Changing a nanobody one residue at a time against a DUF386 domain-containing protein

The surface this binder covers is a patch of mixed charge. At its center runs a strand where basic and acidic side chains alternate before giving way to a glycine and a tyrosine. On one side is a helix that offers valines between its glutamates, and on the other a second tyrosine and more charged side chains. The protein is a DUF386 domain-containing protein from a Christensenellaceae bacterium, and the binder is a nanobody. Nothing here was measured: the complexes were built by computer models, and the effects on binding were predicted from those models.

Target sequence: MIIDKIERLNCYRSALPGFDKAMFAHDKRGVELVEALQAQGFEVRDKGYDTREDSNRKFEEHFHTVDVMICLEGEEIIHMCPAENLEARESLPDGNDGRKLLGEPQGLPLHLKAGHFVAFFPGEAHMVGGRVQGKKGYVHKLVVKVDLNRNINPGCPCTADCVRHGTCSECVVWHRQPHNSLPFCLREKGKMLIERELKARQG
Starting nanobody, the first template: EVQLVESGGGLVQTGDSLRLSCAASGSDFDEYTVAWFRQAPGKQRELVARVDNRGVTGYADFAKVRFTISRDTAKQTVYLQMSSLRPEDTAVYYCAVNGVFDDYWGQGTQVTVSS

The two are predicted to dock like this:
């Protein structure tokens, strides 16, 4: 979990793939900021709501997505808990990455306020929308979905059902040790290059 | 749980107007930001317009002049009034709800603008 001022986001660029380009648009706000982030390939949620009492105790986690929450207006309390300490519930709707979890808030609450951001990594369950000192307030924030699988090769030809599908660097390391074997796509790589070269020379 | 139903799409000519509707069923519609997105073939889904629970609106650059988002709390419906339609506006238009805890999408409505 990272929490800091928005102007310090570039300090964390190594943990947030591709996010350094978006942060140079510092004078953008609202829809203009959403457009700039989407132009960099990020999925963005624009949220405006009133804070609520912490009565439902429902958390959310993601499996391969970092939630970067950029607070533009207002303030809220967010509870964070390691997902392993919570009881898993339903998957998120519409094929979104993650699940709901149920349990009691643990540790100190996070205070997210305008001009600040928080980043929640996979396994960091979070419950948003809490009132600051019991006072109802309005929050306007952007939630940027930073997919840690962003460099997935969509052309991966492998038919195996494995957790490394399309994650070429991890796949190569796994095949190297201890099996001394080639990933499926490397067996086909030379054929694809030859076919492309022959096609290009005929034109 | 919120269910969203878009309607009002169709085939129109360049320069025509259309009004899209997003009807919501379920609790807490008044507590949500509602947005219209569109997706043309082979392109990424892009924001068109949004309206929050206070009635504050925002528009993408291409929509600022030609499109108007509005909200009818009594009917639990959000509208997208599109005018001066162009062939590049051809897309599936999606309604989305971005709530405190949950994000939901409608199934989409097709808008086709012929020259």
């Amino acid at each position: 979990m990272i929490i800091d001022k928005i102007e310090r986001l570039n300090c964390y660029r190594s943990a947030l793939p591709g996010f350094d380009k978006a942060m140079f648009a510092h004078d953008k706000r609202g829809v203009e900021l959403v457009e700039a982030l989407q132009a960099q390939g990020f999925e963005v949620r624009d949220k405006g709501y009133d804070t609520r009492e912490d009565s439902n105790r429902k958390f959310e986690e993601h499996f391969h997505t970092v939630d970067v929450m950029i607070c533009l207006e207002g303030e809220e309390i967010i509870h964070m808990c390691p997902a392993e300490n919570l009881e898993a519930r339903e998957s998120l709707p519409d094929g979104n990455d993650g699940r709901k979890l149920l349990g009691e808030p643990q540790g100190l609450p996070l205070h997210l306020k305008a001009g600040h951001f928080v980043a929640f990594f996979p396994g960091e369950a979070h419950m948003v929308g809490g009132r600051v000192q019991g006072k109802k307030g309005y929050v306007h924030k952007l939630v940027v979905k930073v997919d840690l699988n962003r460099n997935i090769n969509p052309g991966c030809p492998c038919t195996a059902d494995c957790v490394r599908h399309g994650t070429c660097s991890e796949c190569v390391v796994w095949h190297r040790q201890p099996h001394n074997s080639l990933p499926f796509c490397l067996r086909e790589k030379g054929k694809m290059l030859i076919e492309r070269e022959l096609k290009a020379r005929q034109g | 749980e919120v269910q969203l139903v878009e309607s009002g799409g169709g085939l129109v000519q360049t320069g025509d107007s259309l009004r899209l509707s997003c009807a919501a069923s379920g609790s807490d519609f008044d507590e949500y930001t509602v947005a219209w997105f569109r997706q043309a073939p082979g392109k990424q889904r892009e924001l068109v317009a949004r309206v929050d629970n206070r009635g504050v609106t925002g528009y993408a650059d291409f929509a600022k002049v030609r499109f108007t988002i509005s909200r009818d709390t009594a009917k639990q419906t959000v509208y997208l009034q599109m005018s001066s339609l162009r062939p590049e506006d051809t897309a599936v238009y999606y309604c989305a709800v971005n709530g405190v805890f949950d994000d939901y999408w409608g199934q989409g409505t097709q808008v086709t603008v012929s020259s």

Residues are counted straight along each chain, not by an antibody numbering scheme. In the starting model, the binder's third loop (CDR3) lay along the target's central strand. Asn98 sat against the target's Arg45 and Lys47, Asp103 formed ion pairs with the same two residues, and Asp102 paired with the target's Lys100. From the second loop (CDR2), Arg50 paired with the target's Asp46, while Asp52 and Arg54 reached its Tyr138. Leu47, from the framework, rested on the target's Val31 and Val34. In the first loop, Glu31 paired with the target's Arg52, and Thr33 hydrogen-bonded to the backbone of its Gly48.

1. The first step put isoleucine in place of Arg54, in CDR2. The arginine formed an ion pair with the target's Glu73 and lay against its Tyr138. Here's what the change was predicted to do to this binder: it lowered affinity, by a large margin, so the template stayed as it was. The model found no placement it could trust for the variant, leaving no new contacts to read. Isoleucine has no charge to offer Glu73, which is a likely part of the loss.

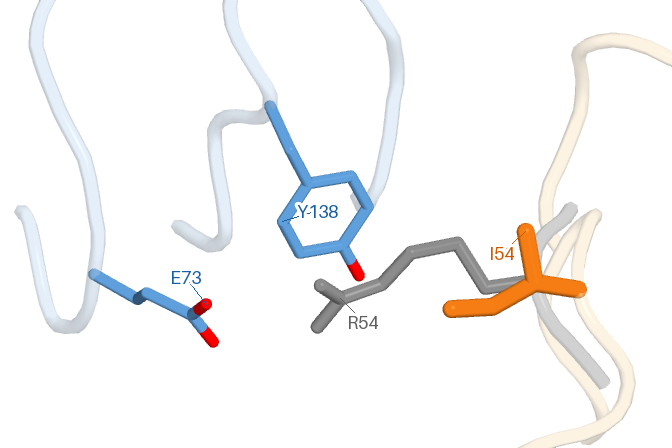
Isoleucine in place of Arg54, laid onto the earlier design's pose, with the old side chain in gray, the new one in orange and the target's Glu73 and Tyr138 in blue. Dashes in these pictures mark polar contacts in a single prediction; the text follows the consensus of the predictions, so the two can differ.

2. The next step put aspartate in place of Asn98, in CDR3. The asparagine sat against the target's Arg45 and Lys47, two basic residues. Taken alone, the aspartate variant was predicted to bind the target far less tightly than the template, which was kept. No reliable placement came out of the model. Attraction to the two basic residues evidently did not decide the matter. One possible reason is repulsion, since the target's Asp46 and the binder's own Asp102 and Asp103 are nearby.

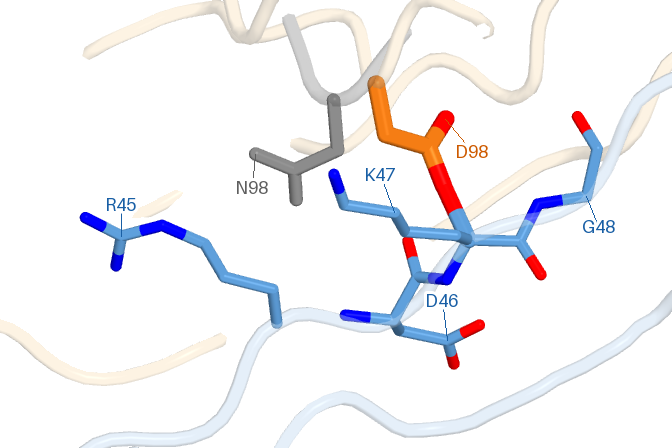
Aspartate in place of Asn98, with the target's Arg45, Asp46, Lys47 and Gly48.

3. The same position was then given glutamate in place of Asn98, which carries the same charge on a longer side chain. The residue being replaced still touched the target's Arg45 and Lys47. The predicted affinity conferred by glutamate trailed that of the template by a wide margin, and the template did not change. Again the model gave no dependable placement. The crowding of negative charge suggested for aspartate would apply here too, though no contacts are available to confirm it.

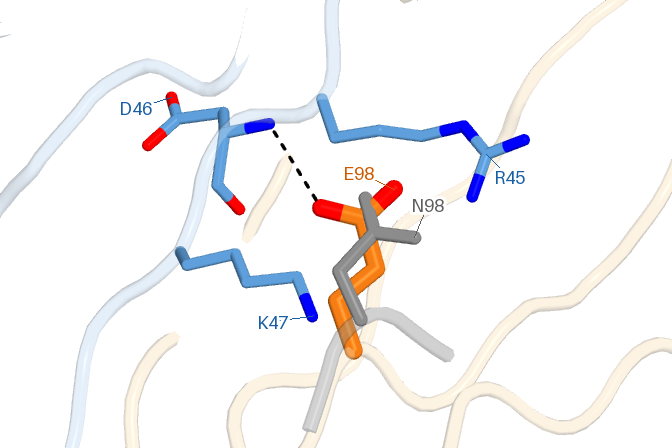
Glutamate in place of Asn98, with the target's Arg45, Asp46 and Lys47.

4. A third change at this position put histidine in place of Asn98, again starting from the asparagine that lay against the target's Arg45 and Lys47. Predicted effect on affinity: beneficial, by a clear margin, and the histidine variant became the new template. His98 kept the contacts with Arg45 and Lys47, and its side chain gained a hydrogen bond to the backbone of the target's Asp46. Nearby, the binder's Val100 now also touched the target's Arg52. Histidine probably helped by adding a ring that can both cover the strand and hydrogen-bond, without bringing in an acid.

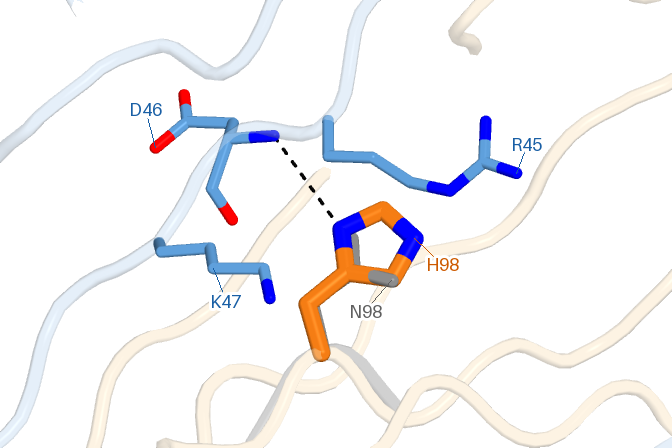
Histidine in place of Asn98, with the target's Arg45, Asp46 and Lys47.

5. Attention moved to CDR2, with valine in place of Arg50. The arginine lay along the target's Asp46 and formed an ion pair with it. Here's what the models expected of the change: it lowered affinity, and heavily, so the histidine template was retained. The variant had no trustworthy placement. Valine cannot pair with an acid, and losing that partner for Asp46 is the likeliest explanation.

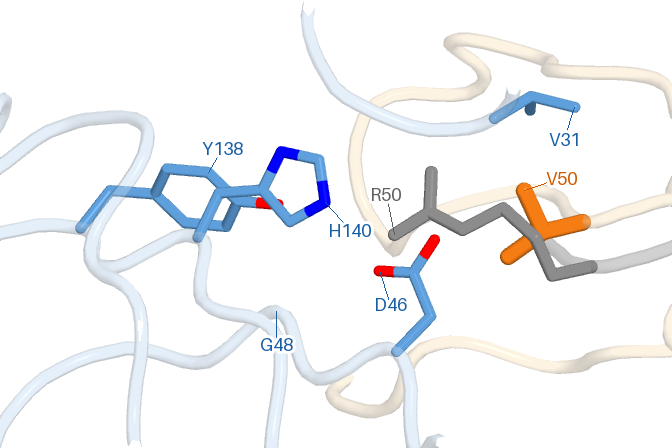
Valine in place of Arg50, with the target's Val31, Asp46, Gly48, Tyr138 and His140.

6. Two positions along, the change was phenylalanine in place of Asp52. The aspartate hydrogen-bonded to the target's Tyr138 and lay against it. Taken alone, the phenylalanine variant was predicted to bind the target far more tightly than the template, and it took over as the template. Phe52 now covered the target's Asp46, Lys47, Gly48 and His140. Around it, the binder's Asn53 hydrogen-bonded to Tyr138, Leu47 gained a backbone hydrogen bond to Gln38, and Arg54 exchanged its ion pair with Glu73 for one with Asp50. His98 lost its hydrogen bond to the backbone of Asp46. The broad aromatic surface of phenylalanine is a plausible source of the gain, though the neighboring shifts may have contributed.

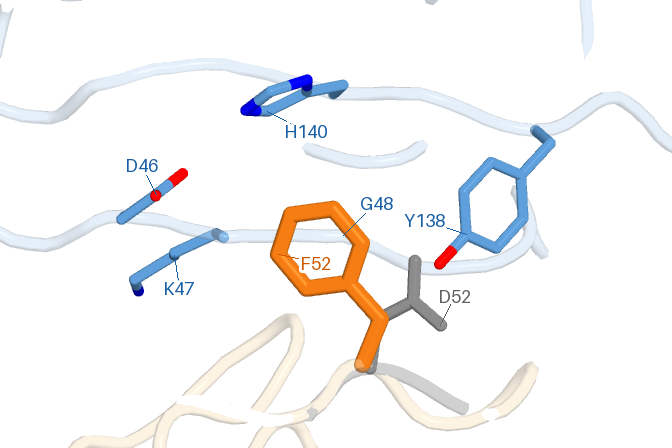
Phenylalanine in place of Asp52, with the target's Asp46, Lys47, Gly48, Tyr138 and His140.

7. With the surroundings altered, isoleucine in place of Arg54 was tried again. The arginine now paired with the target's Asp50 and still lay against its Tyr138. The predicted affinity conferred by isoleucine trailed that of the template by a large margin, so the template held. As before, the model could not place the variant with confidence. The acid had changed from Glu73 to Asp50, but isoleucine could pair with neither.

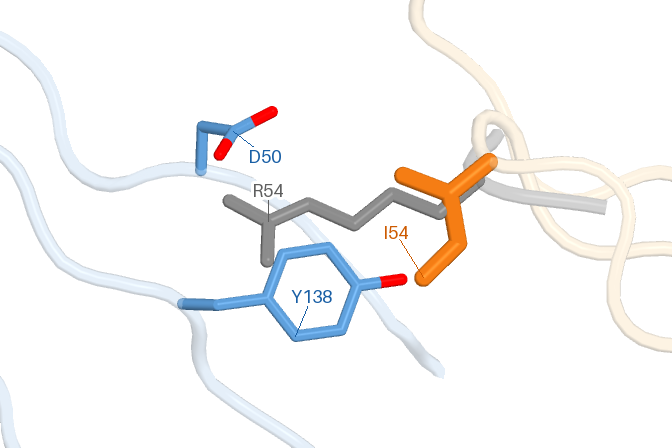
Isoleucine in place of Arg54, laid onto the earlier design's pose, with the target's Asp50 and Tyr138.

8. At the end of CDR3, the change was aspartate in place of Tyr104, which rested on the target's Pro93. Predicted effect on affinity: none to speak of, and the template was not replaced. Asp104 still touched Pro93. Elsewhere, the binder's Arg50 came to rest on the target's Val31, and its Lys64 formed an ion pair with Glu32. These extra contacts brought no predicted gain, and the contacts do not show why.

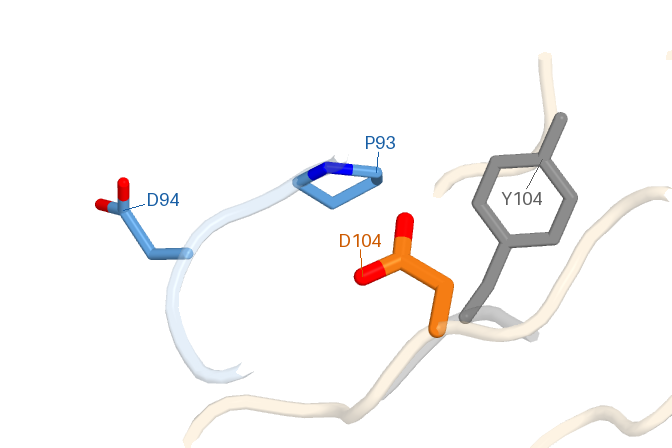
Aspartate in place of Tyr104, with the target's Pro93 and Asp94.

9. Arg50 came up a second time, now with alanine in its place. In the current template the arginine still lay against the target's Asp46 and paired with it. Here's what the change was predicted to do: it lowered affinity, again by a wide margin, and the template stood. No credible placement emerged. Alanine, like valine, carries no charge, so the missing ion pair with Asp46 would account for both results.

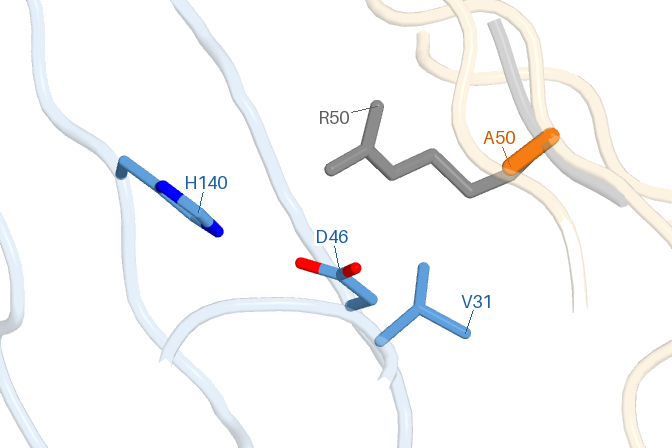
Alanine in place of Arg50, laid onto the earlier design's pose, with the target's Val31, Asp46 and His140.

10. Back in CDR3, glutamine was put in place of Asp103, which formed ion pairs with the target's Arg45 and Lys47. Taken alone, the glutamine variant was predicted to bind the target less tightly than the template, a clear loss but not among the heaviest. The template was kept. Gln103 hydrogen-bonded to Arg45 and lay against it, but no contact with Lys47 remained. A neutral side chain probably makes a weaker partner for two basic residues than an acid does.

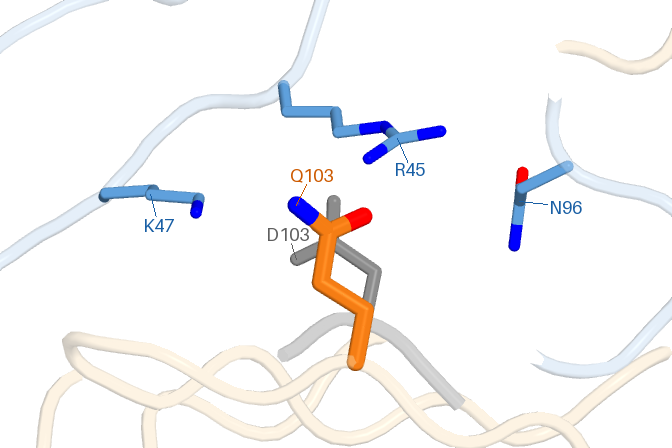
Glutamine in place of Asp103, with the target's Arg45, Lys47 and Asn96.

11. The next step put isoleucine in place of Gly99, whose backbone hydrogen-bonded to the target's Lys47. The predicted affinity conferred by isoleucine equaled that of the template, near enough, so the template did not change. The backbone hydrogen bond to Lys47 survived. Because that bond does not depend on the side chain, its survival fits a neutral result.

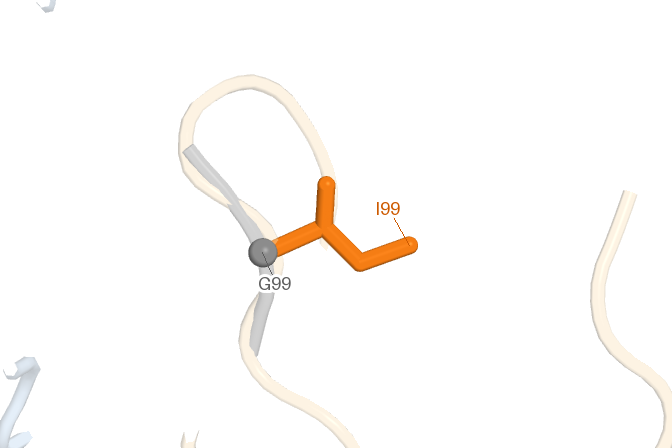
Isoleucine in place of Gly99, with no target residue close enough to be drawn.

12. Threonine in place of Gly99 followed, with the same backbone hydrogen bond to the target's Lys47 at stake. Predicted effect on affinity: beneficial, by a clear margin, and the threonine variant became the template. Thr99 kept the backbone bond. Next to it, the binder's Phe101 lost a backbone hydrogen bond to Lys100 but came to rest on the target's Val128. Isoleucine had brought no gain, so bulk alone does not explain this one. The polarity of threonine may matter, but the contacts do not settle it.

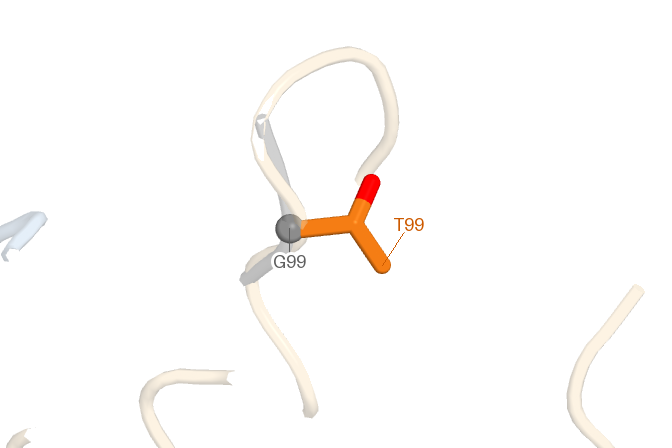
Threonine in place of Gly99, with no target residue close enough to be drawn.

13. Position 52 was then revisited, with lysine in place of Phe52. The phenylalanine covered the target's Asp46, Lys47, Gly48 and His140. Here's what the models made of the change: it lowered affinity, by a large margin, and the template remained. The variant had no placement worth trusting. Lysine gives up the aromatic surface and adds a positive charge close to the target's Lys47, a likely penalty that Asp46 nearby did not offset.

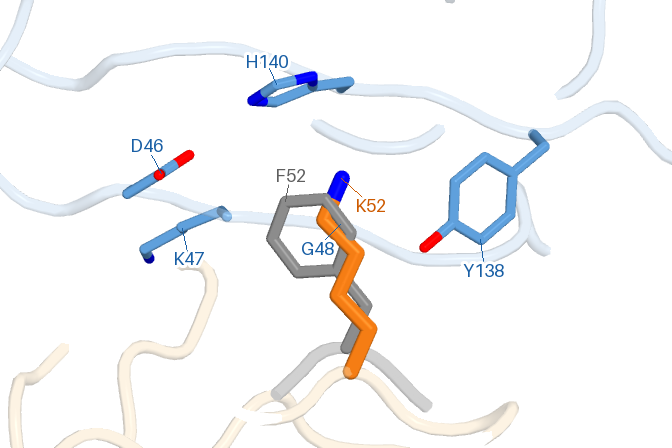
Lysine in place of Phe52, laid onto the earlier design's pose, with the target's Asp46, Lys47, Gly48, Tyr138 and His140.

14. Phenylalanine in place of Tyr59 was a small change, removing only a hydroxyl. The tyrosine made no more than a marginal contact with the target's Val31. Taken alone, the phenylalanine variant was predicted to bind the target about as tightly as the template, which was left in place. The slight contact with Val31 persisted, and the binder's Gln44 gained a hydrogen bond to the backbone of Gln38. The lost hydroxyl had no listed partner on the target, which fits the lack of effect.

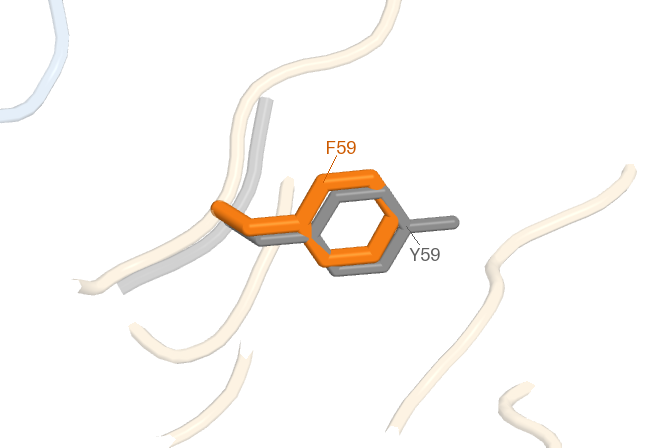
Phenylalanine in place of Tyr59, with no target residue close enough to be drawn.

15. Nearby, leucine was put in place of Gly58, which also only grazed the target's Val31. The predicted affinity conferred by leucine trailed that of the template by a wide margin, and the template was unchanged. Here the whole binder settled differently. Leu58 lay against the target's His140, and Thr33 exchanged its bond to the backbone of Gly48 for contacts with Tyr49 and Asp50. Leu47 lost its contact with Val34, and the binder's Arg45 moved away from the target's Arg45. The added bulk probably forced the shift.

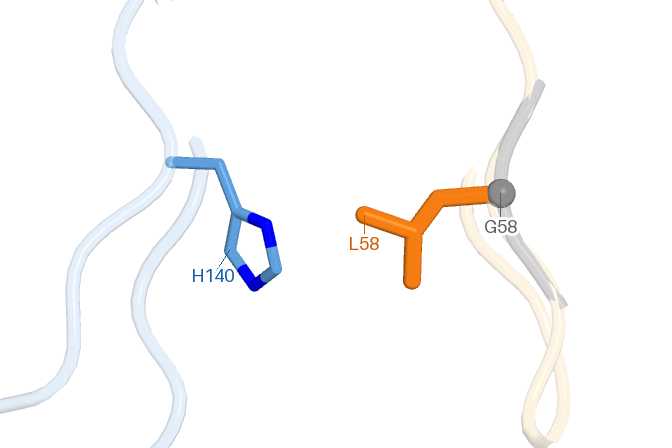
Leucine in place of Gly58, with the old binder laid onto the new pose and the target's His140 drawn.

16. The last step put phenylalanine in place of Arg54, which paired with the target's Asp50 and lay against its Tyr138. Predicted effect on affinity: detrimental, and strongly so, leaving the template as it was. The model again had no firm placement to offer. An aromatic ring might have suited Tyr138, but it cannot pair with Asp50, and that is the likelier reason for the loss.

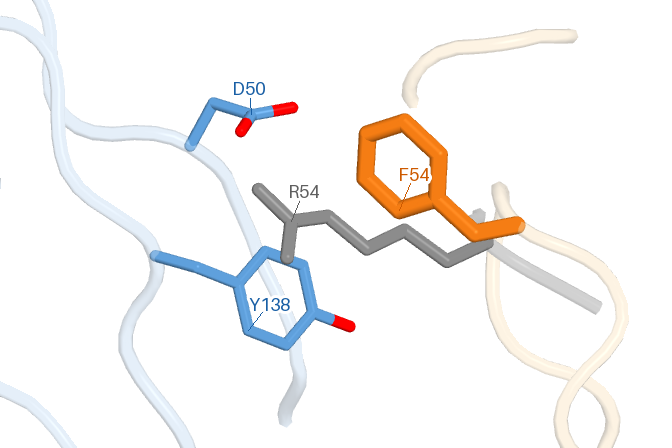
Phenylalanine in place of Arg54, laid onto the earlier design's pose, with the target's Asp50 and Tyr138.

The best design overall was therefore the template from step 12, which carries Phe52, His98 and Thr99. It was predicted to bind far more tightly than the starting nanobody.

Final sequence: EVQLVESGGGLVQTGDSLRLSCAASGSDFDEYTVAWFRQAPGKQRELVARVFNRGVTGYADFAKVRFTISRDTAKQTVYLQMSSLRPEDTAVYYCAVHTVFDDYWGQGTQVTVSS

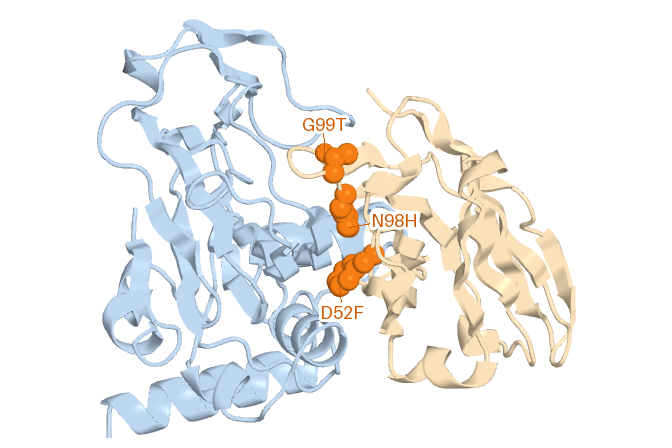
The whole final complex, with the target in pale blue, the binder in pale orange and the side chains that differ from the start as orange spheres.

What does this target want from a binder? The predictions favor matching its charges first. Arginine at binder positions 50 and 54 faces the target's Asp46 and Asp50, and every uncharged replacement tried at either position was expected to cost a great deal. Aspartate at 103 answers the target's Arg45 and Lys47, and glutamine was a weaker substitute.

Between those charges, the predictions favor an aromatic side chain at 52, where phenylalanine covers the strand from Asp46 to Gly48 and reaches His140. Aspartate was weaker there, and lysine was much worse than phenylalanine. At 98, histidine was preferred to asparagine, while both acids were strongly disfavored even with basic residues alongside. At 99, threonine was favored over glycine and isoleucine, for reasons that remain unclear.

Position 58 appears to need something small, since leucine there moved the whole binder. Positions 59 and 104 tolerated the one change tried at each, so they look like places to adjust other properties at little expected cost. Glu31, Thr33, Leu47 and Asp102 also touch the target in the final model, but they were never varied, so their importance is untested.

The things to avoid, on these predictions, are removing the arginines that face the target's acids, adding an acid at 98, and putting bulk at 58.